Student: The target is a DUF35 domain-containing protein from Bifidobacteriaceae: MERIDVYRGRPVEDEDGNTVQGPLELWRSFTGLAAPVTVSESPTESSHGVPVGYTVYIRSEEPTGVLDTDVIGLRGLMLPVDGLPAVWENPRGKHIGDVITVRIREG

The starting antibody Fv is: VH: EVQLVQSGAEVKKPGASVKVSCKASGYTFTDYQIHWVRQAPGQGLEWIGGINLEEDFSFYRRKFQGRVTMTADTSTSTVYMELSSLRSEDTAVYYCARLLTKDQQIFGYWGQGTLVTVSS VL: DVQVTQSPSSLSASVGDRVTITCRSSQSLSLGYGVNALSWYLHKPGKAPQLLIYEASKRASGVPDRFSGSGSGTDFTLTISSLQPEDFATYYCQQLYTVNPTFGQGTKVEIK

Predicted structure:
């Protein structure tokens, strides 16, 4: 289990009157699990793959309210959320929280 | 050889529940996730959810919240999907599928499908 | 969530024809390292779907080399270099970039 910080920018207007996302601020913190998602750079049988993101399992009694425009603070990284959350349940069908994908973006 | 064998066709009335089984063989059952995908008549494929057998939890598309339960019996290498409060739009062929890899949603192996018909 | 759209919805072709199907994503599916989170499936009525291509360009085991995938980012292509009788089917692309995978609406390849 580890800390999952969610950052969000509030809508602001630029000097031309366009609505843009303001500076990111800590919106809410949760606890959860992060599982790496990997791809192979090499077709060798010994390749363990290169991490390209995480599947993040966020514990919450209620739906987290995480948006696909939010940014996740995780393991010292700031990782944009990709897509809408899925529902996470234990083996008895009890709600545990949300599942999201974050990607490591180069550049 | 990886094989996924599903239970037979079901006919249900609106409001009932259905439980479809998917028996896996040819690999170490708990090493790979099993997912469920359905196809309604004349429609494309729709992902429902999946079960992580290694970590023992399930996850699914929010539209199914409150209606879907995914469970497994490791002693028989069988996964179950139960869909409750059935509606006519739930009429579909339901497929189980094993991931090709441990961590990407690439549906490498598929069951033969189970037709579930919901009619009055 | 991420949507993928196929073109055309259907086509008619003869054995031996080269067939091209496109898939366009509402956002980039690039994972870096030349890898894209897109798969292609073949589906015949009464049969299970069959994985053809994963990571946009990698052929699944046992899939004939007449099937190839290409593209990156938002635009992807499945090509059948010389159509065979067993290739008349419906083809689906699928994004796996997000935790909620989505499929294209399908492309039906019919015998002319």
């Amino acid at each position: 289990m580890e800390r999952i910080d969610v950052y969000r920018g509030r809508p602001v207007e630029d000097e031309d009157g366009n609505t843009v996302q303001g500076p990111l601020e800590l919106w809410r913190s949760f606890t959860g699990l992060a599982a790496p998602v990997t791809v192979s750079e090499s077709p060798t049988e010994s390749s363990h793959g290169v991490p390209v993101g995480y599947t993040v399992y966020i514990r919450s009694e209620e739906p987290t309210g995480v948006l696909d425009t939010d940014v996740i603070g995780l393991r010292g990284l700031m990782l944009p959320v990709d897509g809408l959350p899925a529902v996470w349940e234990n083996p008895r069908g009890k709600h545990i929280g949300d599942v999201i994908t974050v990607r490591i973006r180069e550049g | 050889e990886v094989q996924l064998v599903q239970s037979g066709a079901e006919v249900k009335k609106p409001g009932a529940s259905v439980k479809v089984s998917c028996k896996a063989s040819g690999y170490t059952f708990t090493d790979y996730q099993i997912h469920w995908v359905r196809q309604a008549p004349g429609q494309g494929l729709e992902w429902i959810g999946g079960i992580n057998l290694e970590e023992d939890f399930s996850f699914y598309r929010r539209k199914f919240q409150g209606r879907v339960t995914m469970t497994a019996d490791t002693s028989t290498s069988t996964v179950y999907m139960e869909l409750s409060s059935l509606r006519s739009e739930d009429t579909a062929v339901y497929y189980c599928a094993r991931l090709l890899t441990k961590d990407q949603q690439i549906f490498g192996y598929w069951g033969q499908g189970t037709l579930v018909t919901v009619s009055s | 969530d991420v949507q993928v759209t196929q073109s055309p919805s259907s086509l008619s072709a003869s054995v031996g024809d080269r067939v091209t199907i496109t898939c366009r994503s509402s956002q980039s599916l690039s994972l870096g390292y030349g890898v894209n989170a897109l798969s292609w499936y073949l589906h015949k009525p009464g049969k299970a779907p069959q994985l053809l291509i994963y990571e946009a360009s990698k052929r699944a085991s046992g899939v004939p080399d007449r099937f190839s995938g290409s593209g990156s980012g938002t635009d992807f292509t499945l090509t059948i270099s010389s159509l065979q009788p067993e290739d008349f089917a419906t083809y689906y692309c699928q994004q796996l970039y997000t935790v909620n995978p989505t499929f294209g609406q399908g492309t039906k390849v019919e015998i002319k």

Every structure and outcome here comes from a prediction model, with no binding measured.

The first candidate, numbered sequentially along each chain, is light N100→P. What happens?

Tutor: Light N100, in CDR-L3, hydrogen-bonds to the backbone of target L84. The candidate is far less likely to bind, by the model, and has no reliable pose. Proline cannot donate a hydrogen bond and may distort the loop. The starting design remains our template, the best so far.

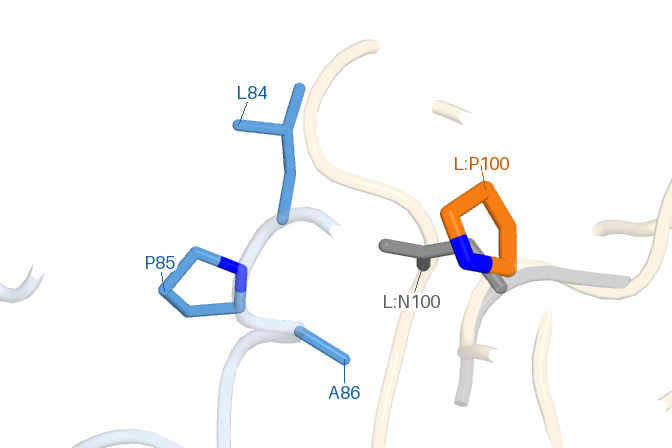
Light N100→P is overlaid on the template's pose near target L84, P85 and A86, with the old side chain gray, the new orange and the target blue. The close-ups each come from a single predicted structure, whose polar contacts are dashed; the discussion ignores those that don't recur across predictions.

Student: And light L96→Y?

Tutor: This CDR-L3 leucine only grazes target R103. A weaker binder is expected. Tyrosine finds no lasting contact, so its bulk may simply crowd the loop.

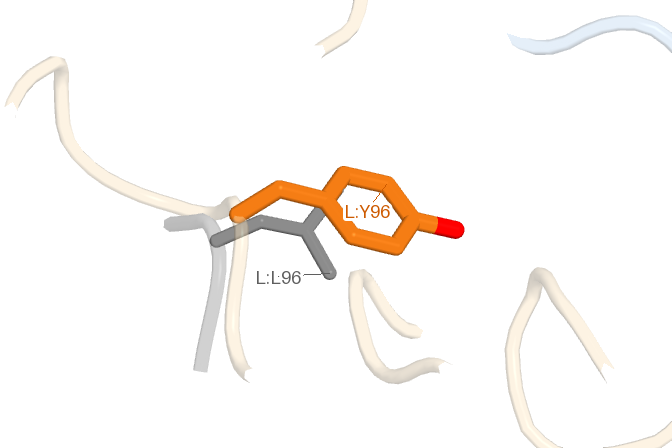
Light L96→Y is shown with no target residue close enough to draw.

Student: What about heavy D56→E?

Tutor: Heavy D56, in CDR-H2, rests against target P91. Predicted binding is about the same, so the template stays. Glutamate keeps the charge but only brushes that proline.

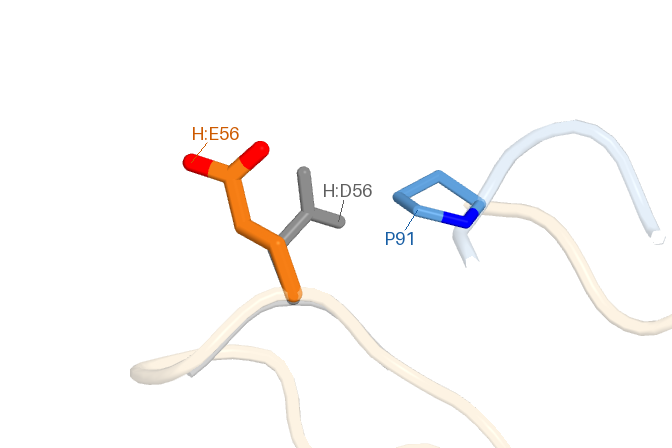
Heavy D56→E is shown beside target P91.

Student: Suppose we combine heavy D103→G, heavy Q104→G and light Y97→L?

Tutor: Both CDR-H3 residues hydrogen-bond to target T38. Light Y97 lies against target D82 and R103, with a backbone hydrogen bond to the latter. By the model, binding is much less likely, and no dependable pose emerges. The glycines remove polar side chains and may loosen the loop, but no single swap can be blamed.

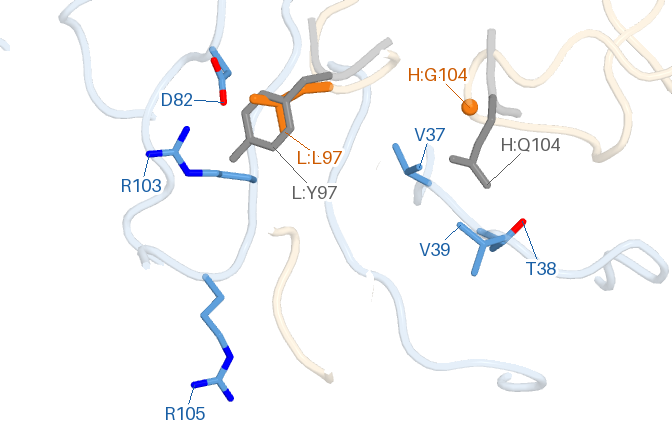
Light Y97→L and heavy Q104→G appear with target T38, D82 and R103.

Student: How does heavy D103→T fare?

Tutor: The aspartate hydrogen-bonds to both backbone and side chain of target T38. This candidate is expected to bind about as well, and is not kept. Threonine preserves both bonds and touches target V37, suggesting that hydrogen bonding matters more here than negative charge.

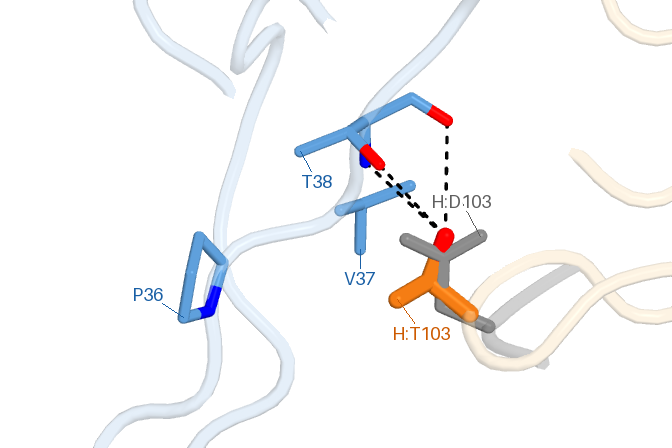
Heavy D103→T is shown with target P36, V37 and T38.

Student: What of heavy K102→P with light T98→A?

Tutor: Heavy K102, in CDR-H3, has no stable target contact, while light T98 sits against target D82 and G83. The pair is expected to give a far weaker binder. The model cannot place it confidently, so the contacts offer no explanation.

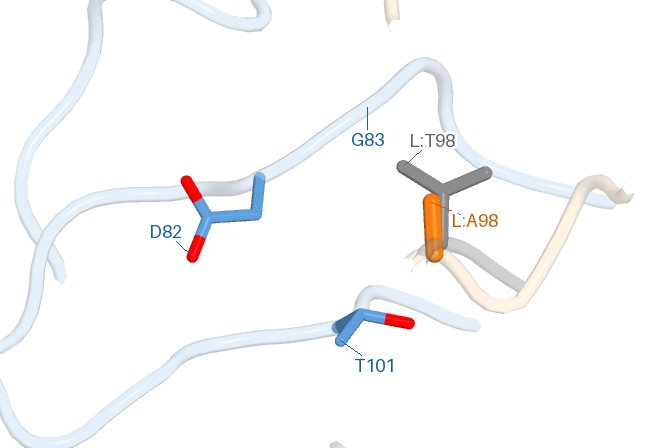
Light T98→A appears with target D82, G83 and T101.

Student: And heavy S58→V, heavy K102→P and light V99→I together?

Tutor: Heavy S58 pairs backbone to backbone with target E89, and heavy K102 lacks a steady partner. Light V99 nestles against target A86, V99 and I100, with a backbone hydrogen bond to target T101. This candidate is more likely to bind, by the model, and becomes the template. Heavy V58 keeps the pairing, heavy P102 stays unengaged, and light I99 adds target P85 to valine's contacts, though heavy D103 loses its bond to the target T38 backbone. Isoleucine may fill the hydrophobic patch better, but its effect is not isolated.

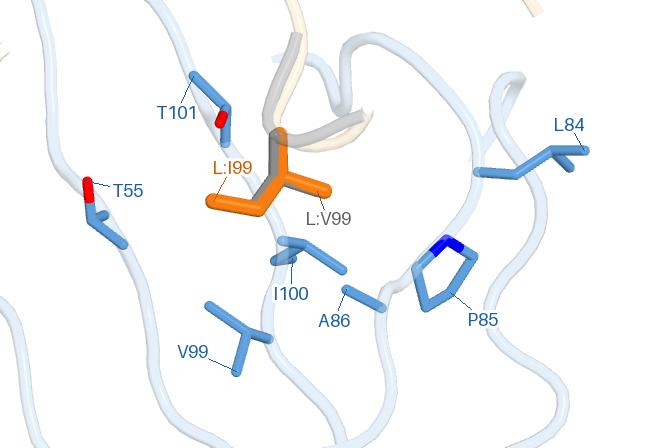
Light V99→I is shown among target P85, A86, V99, I100 and T101.

Student: What does light Y97→L do alone?

Tutor: The tyrosine leans on target D82 and R103. A stronger binder is expected, and the swap joins the template. Leucine retains only the target D82 contact, and light D1 loses its packing against target L84, so contacts don't explain the gain. It does hint that the glycines caused the earlier combination's drop.

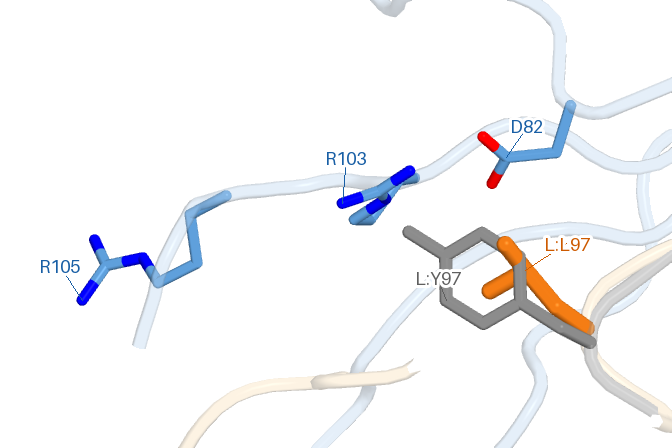
Light Y97→L appears with target D82, R103 and R105.

Student: And heavy D56→E on this template?

Tutor: Aspartate still meets target P91. Again the model finds binding about equally likely, and the template stays. Glutamate packs against the same proline, so either length seems acceptable.

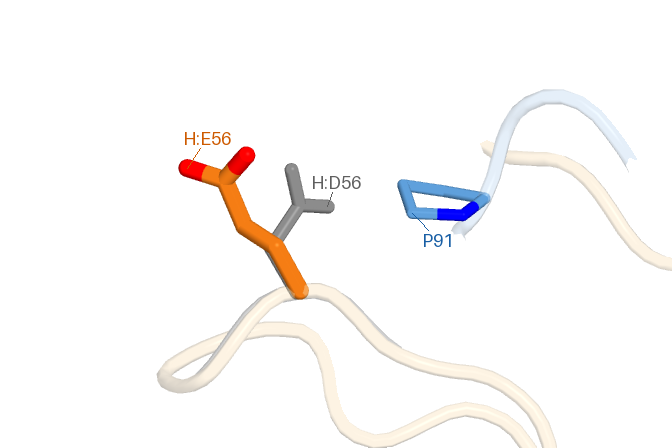
Heavy D56→E is drawn next to target P91.

Student: How about light T98→A with light P101→T?

Tutor: Light T98 contacts target D82 and G83, while light P101, also in CDR-L3, has no consistent partner. Binding becomes more likely, by the model, and both swaps carry forward. Light A98 only skims target D82, G83 and T101, and the new threonine makes no steady contact. Elsewhere, heavy F57 gains target L33, heavy V58 gains target N90, and light D1 hydrogen-bonds to the target L84 backbone, while light I99 loses target P85. Perhaps the altered loop lets the antibody settle differently, though neither swap can take sole credit.

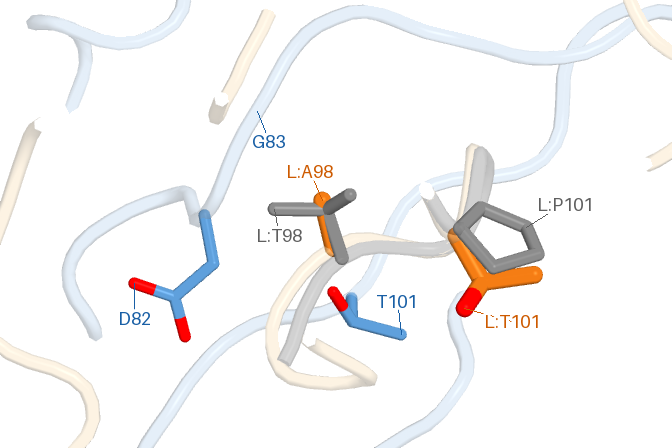
Light T98→A and P101→T are shown with target D82, G83 and T101.

Student: What follows from heavy Q104→V plus light L97→R?

Tutor: Heavy Q104 hydrogen-bonds to the target T38 backbone. Light L97 touches target D82 and makes a backbone hydrogen bond to target T101. This is expected to be a weaker binder. Valine loses the glutamine's bond, and arginine forms a salt bridge with target D82 but lies against the likewise positive target R103. The heavy chain's contacts with target L33 and N90 also go. The lost bond, repulsion or both may outweigh the salt bridge.

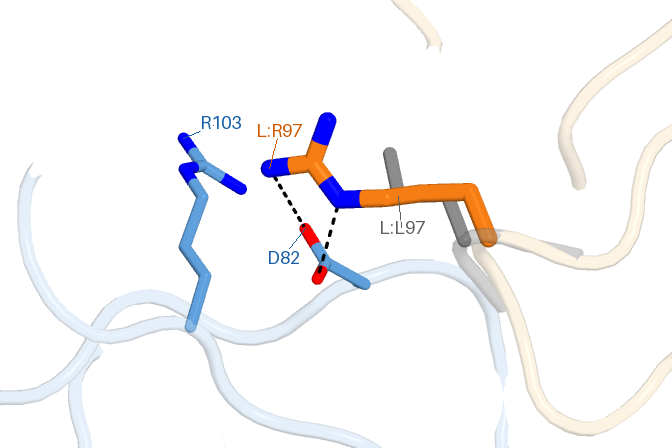
Light L97→R appears with target D82 and R103.

Student: And heavy F59→N, light S61→A and light N100→D?

Tutor: Heavy F59, in CDR-H2, lightly touches target Y57, V87 and V99. Light S61, in CDR-L2, has no regular contact, and light N100 hydrogen-bonds to the backbone of target L84 and P85. The model makes binding far less likely, with no trustworthy pose. Aspartate cannot donate hydrogen bonds to backbone carbonyls as asparagine can, and losing the aromatic ring may also hurt.

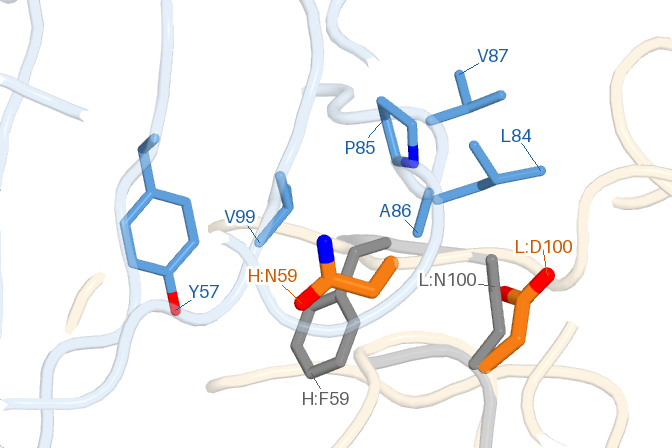
Light N100→D and heavy F59→N are overlaid on the template's pose near target Y57, L84, P85 and V87.

Student: What about heavy V58→R?

Tutor: The valine pairs with the target E89 backbone and packs against target E89, N90 and P91. Expected binding is essentially unchanged, so valine stays. Arginine keeps the pairing and the target P91 contact, while light L97 picks up target R103. A mainly backbone role could explain this tolerance.

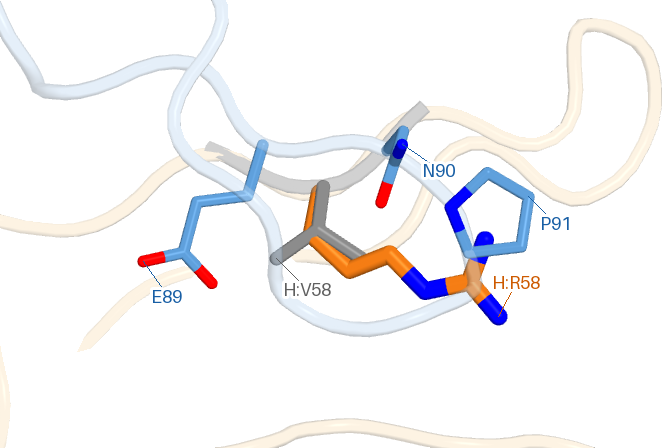
Heavy V58→R is shown with target E89, N90 and P91.

Student: And light S61→L?

Tutor: The serine has no lasting hold on the target. The candidate is about as likely to bind, by the model, and is not adopted. Light L97 gains target R103, but the new leucine finds no steady partner, probably because it lies outside the interface.

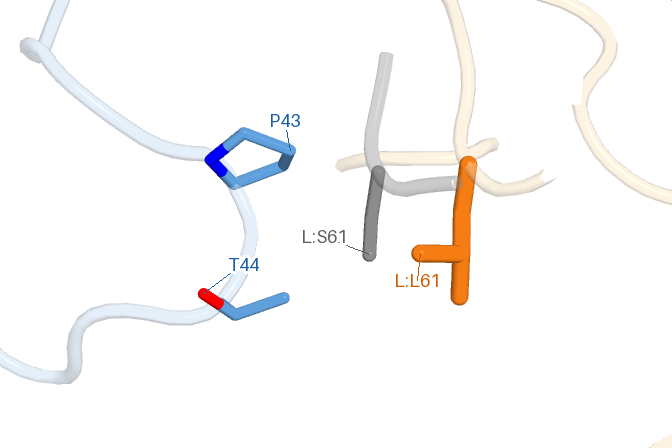
Light S61→L appears with target P43 and T44.

Student: How does heavy D103→K with light Y54→Q do?

Tutor: In this template, heavy D103 touches target V37 and makes both hydrogen bonds to target T38. Light Y54, in the framework, has no stable contact. A much weaker binder is expected. Lysine loses the aspartate's interactions, and glutamine just grazes target S40. Light L31 gains target V39, but heavy F57 loses target L33, and heavy V58 loses target N90 and P91. Lysine may be too long for the bonds that aspartate and threonine make, although the light swap could contribute.

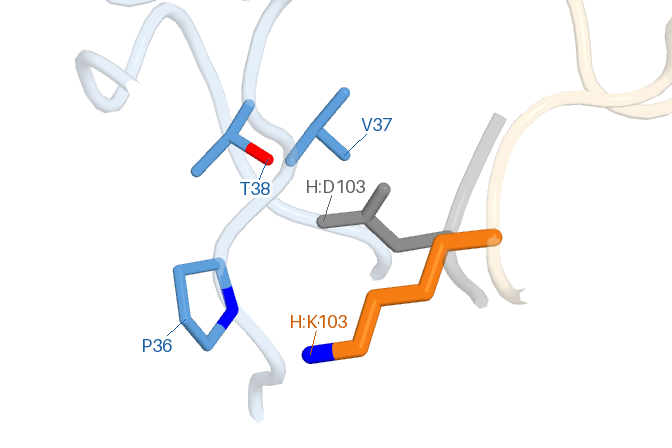
Heavy D103→K is drawn with target P36, V37 and T38.

Student: What does heavy F59→A do?

Tutor: The phenylalanine makes only glancing contact with target Y57, V87 and V99. With alanine, binding is far less likely, by the model, and no convincing pose remains. Such slight contacts hardly explain that, so the ring may support the antibody's own binding surface.

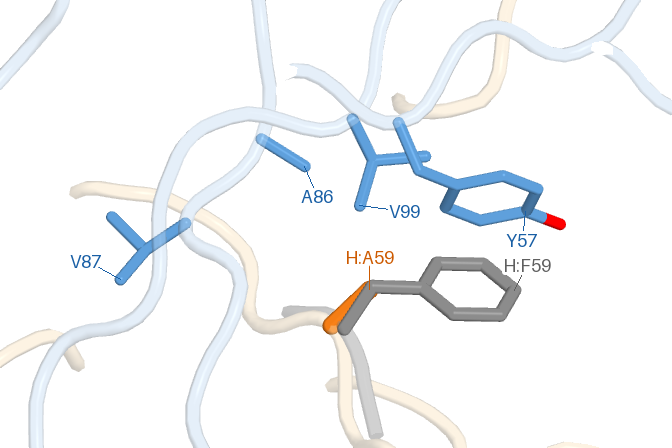
Heavy F59→A is shown near target Y57, A86, V87 and V99.

Student: Which design is best overall?

Tutor: It carries heavy S58→V and K102→P, plus light Y97→L, T98→A, V99→I and P101→T. It has a confidently predicted interface and is expected to be a far stronger binder than the start: VH: EVQLVQSGAEVKKPGASVKVSCKASGYTFTDYQIHWVRQAPGQGLEWIGGINLEEDFVFYRRKFQGRVTMTADTSTSTVYMELSSLRSEDTAVYYCARLLTPDQQIFGYWGQGTLVTVSS VL: DVQVTQSPSSLSASVGDRVTITCRSSQSLSLGYGVNALSWYLHKPGKAPQLLIYEASKRASGVPDRFSGSGSGTDFTLTISSLQPEDFATYYCQQLLAINTTFGQGTKVEIK

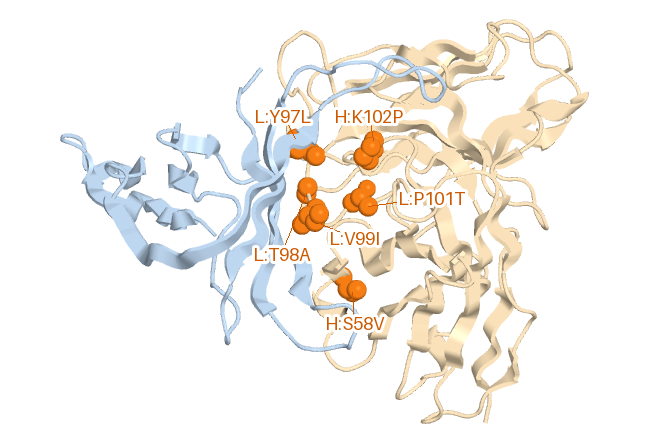
The final complex shows the target in pale blue and the binder in pale orange, with side chains changed from the start as orange spheres.

Student: So what does this target want from a binder?

Tutor: The predictions favor hydrogen bonds to its exposed backbone, flanked by hydrophobic packing. In CDR-L3, that means leucine at light 97, a branched hydrophobic residue at light 99, and asparagine at light 100 for target L84 and P85.

Heavy 58 and Y60 pair through their backbones with target E89 and V87. Nearby, heavy F57 packs against target L33, Y57 and W88, heavy R62 forms a salt bridge with target D98, and heavy 59 is best left as phenylalanine. Target T38 appears to suit aspartate or threonine at heavy 103 and glutamine at heavy 104. Heavy 56, heavy 58 and light 61 tolerate some change.

The predictions disfavor proline at light 100, tyrosine at light 96 and alanine at heavy 59. Combined swaps also caution against losing the target T38 bonds or putting positive charge beside target R103. Context matters too: heavy K102→P and light T98→A fare badly together on the starting design, yet both belong to the best one.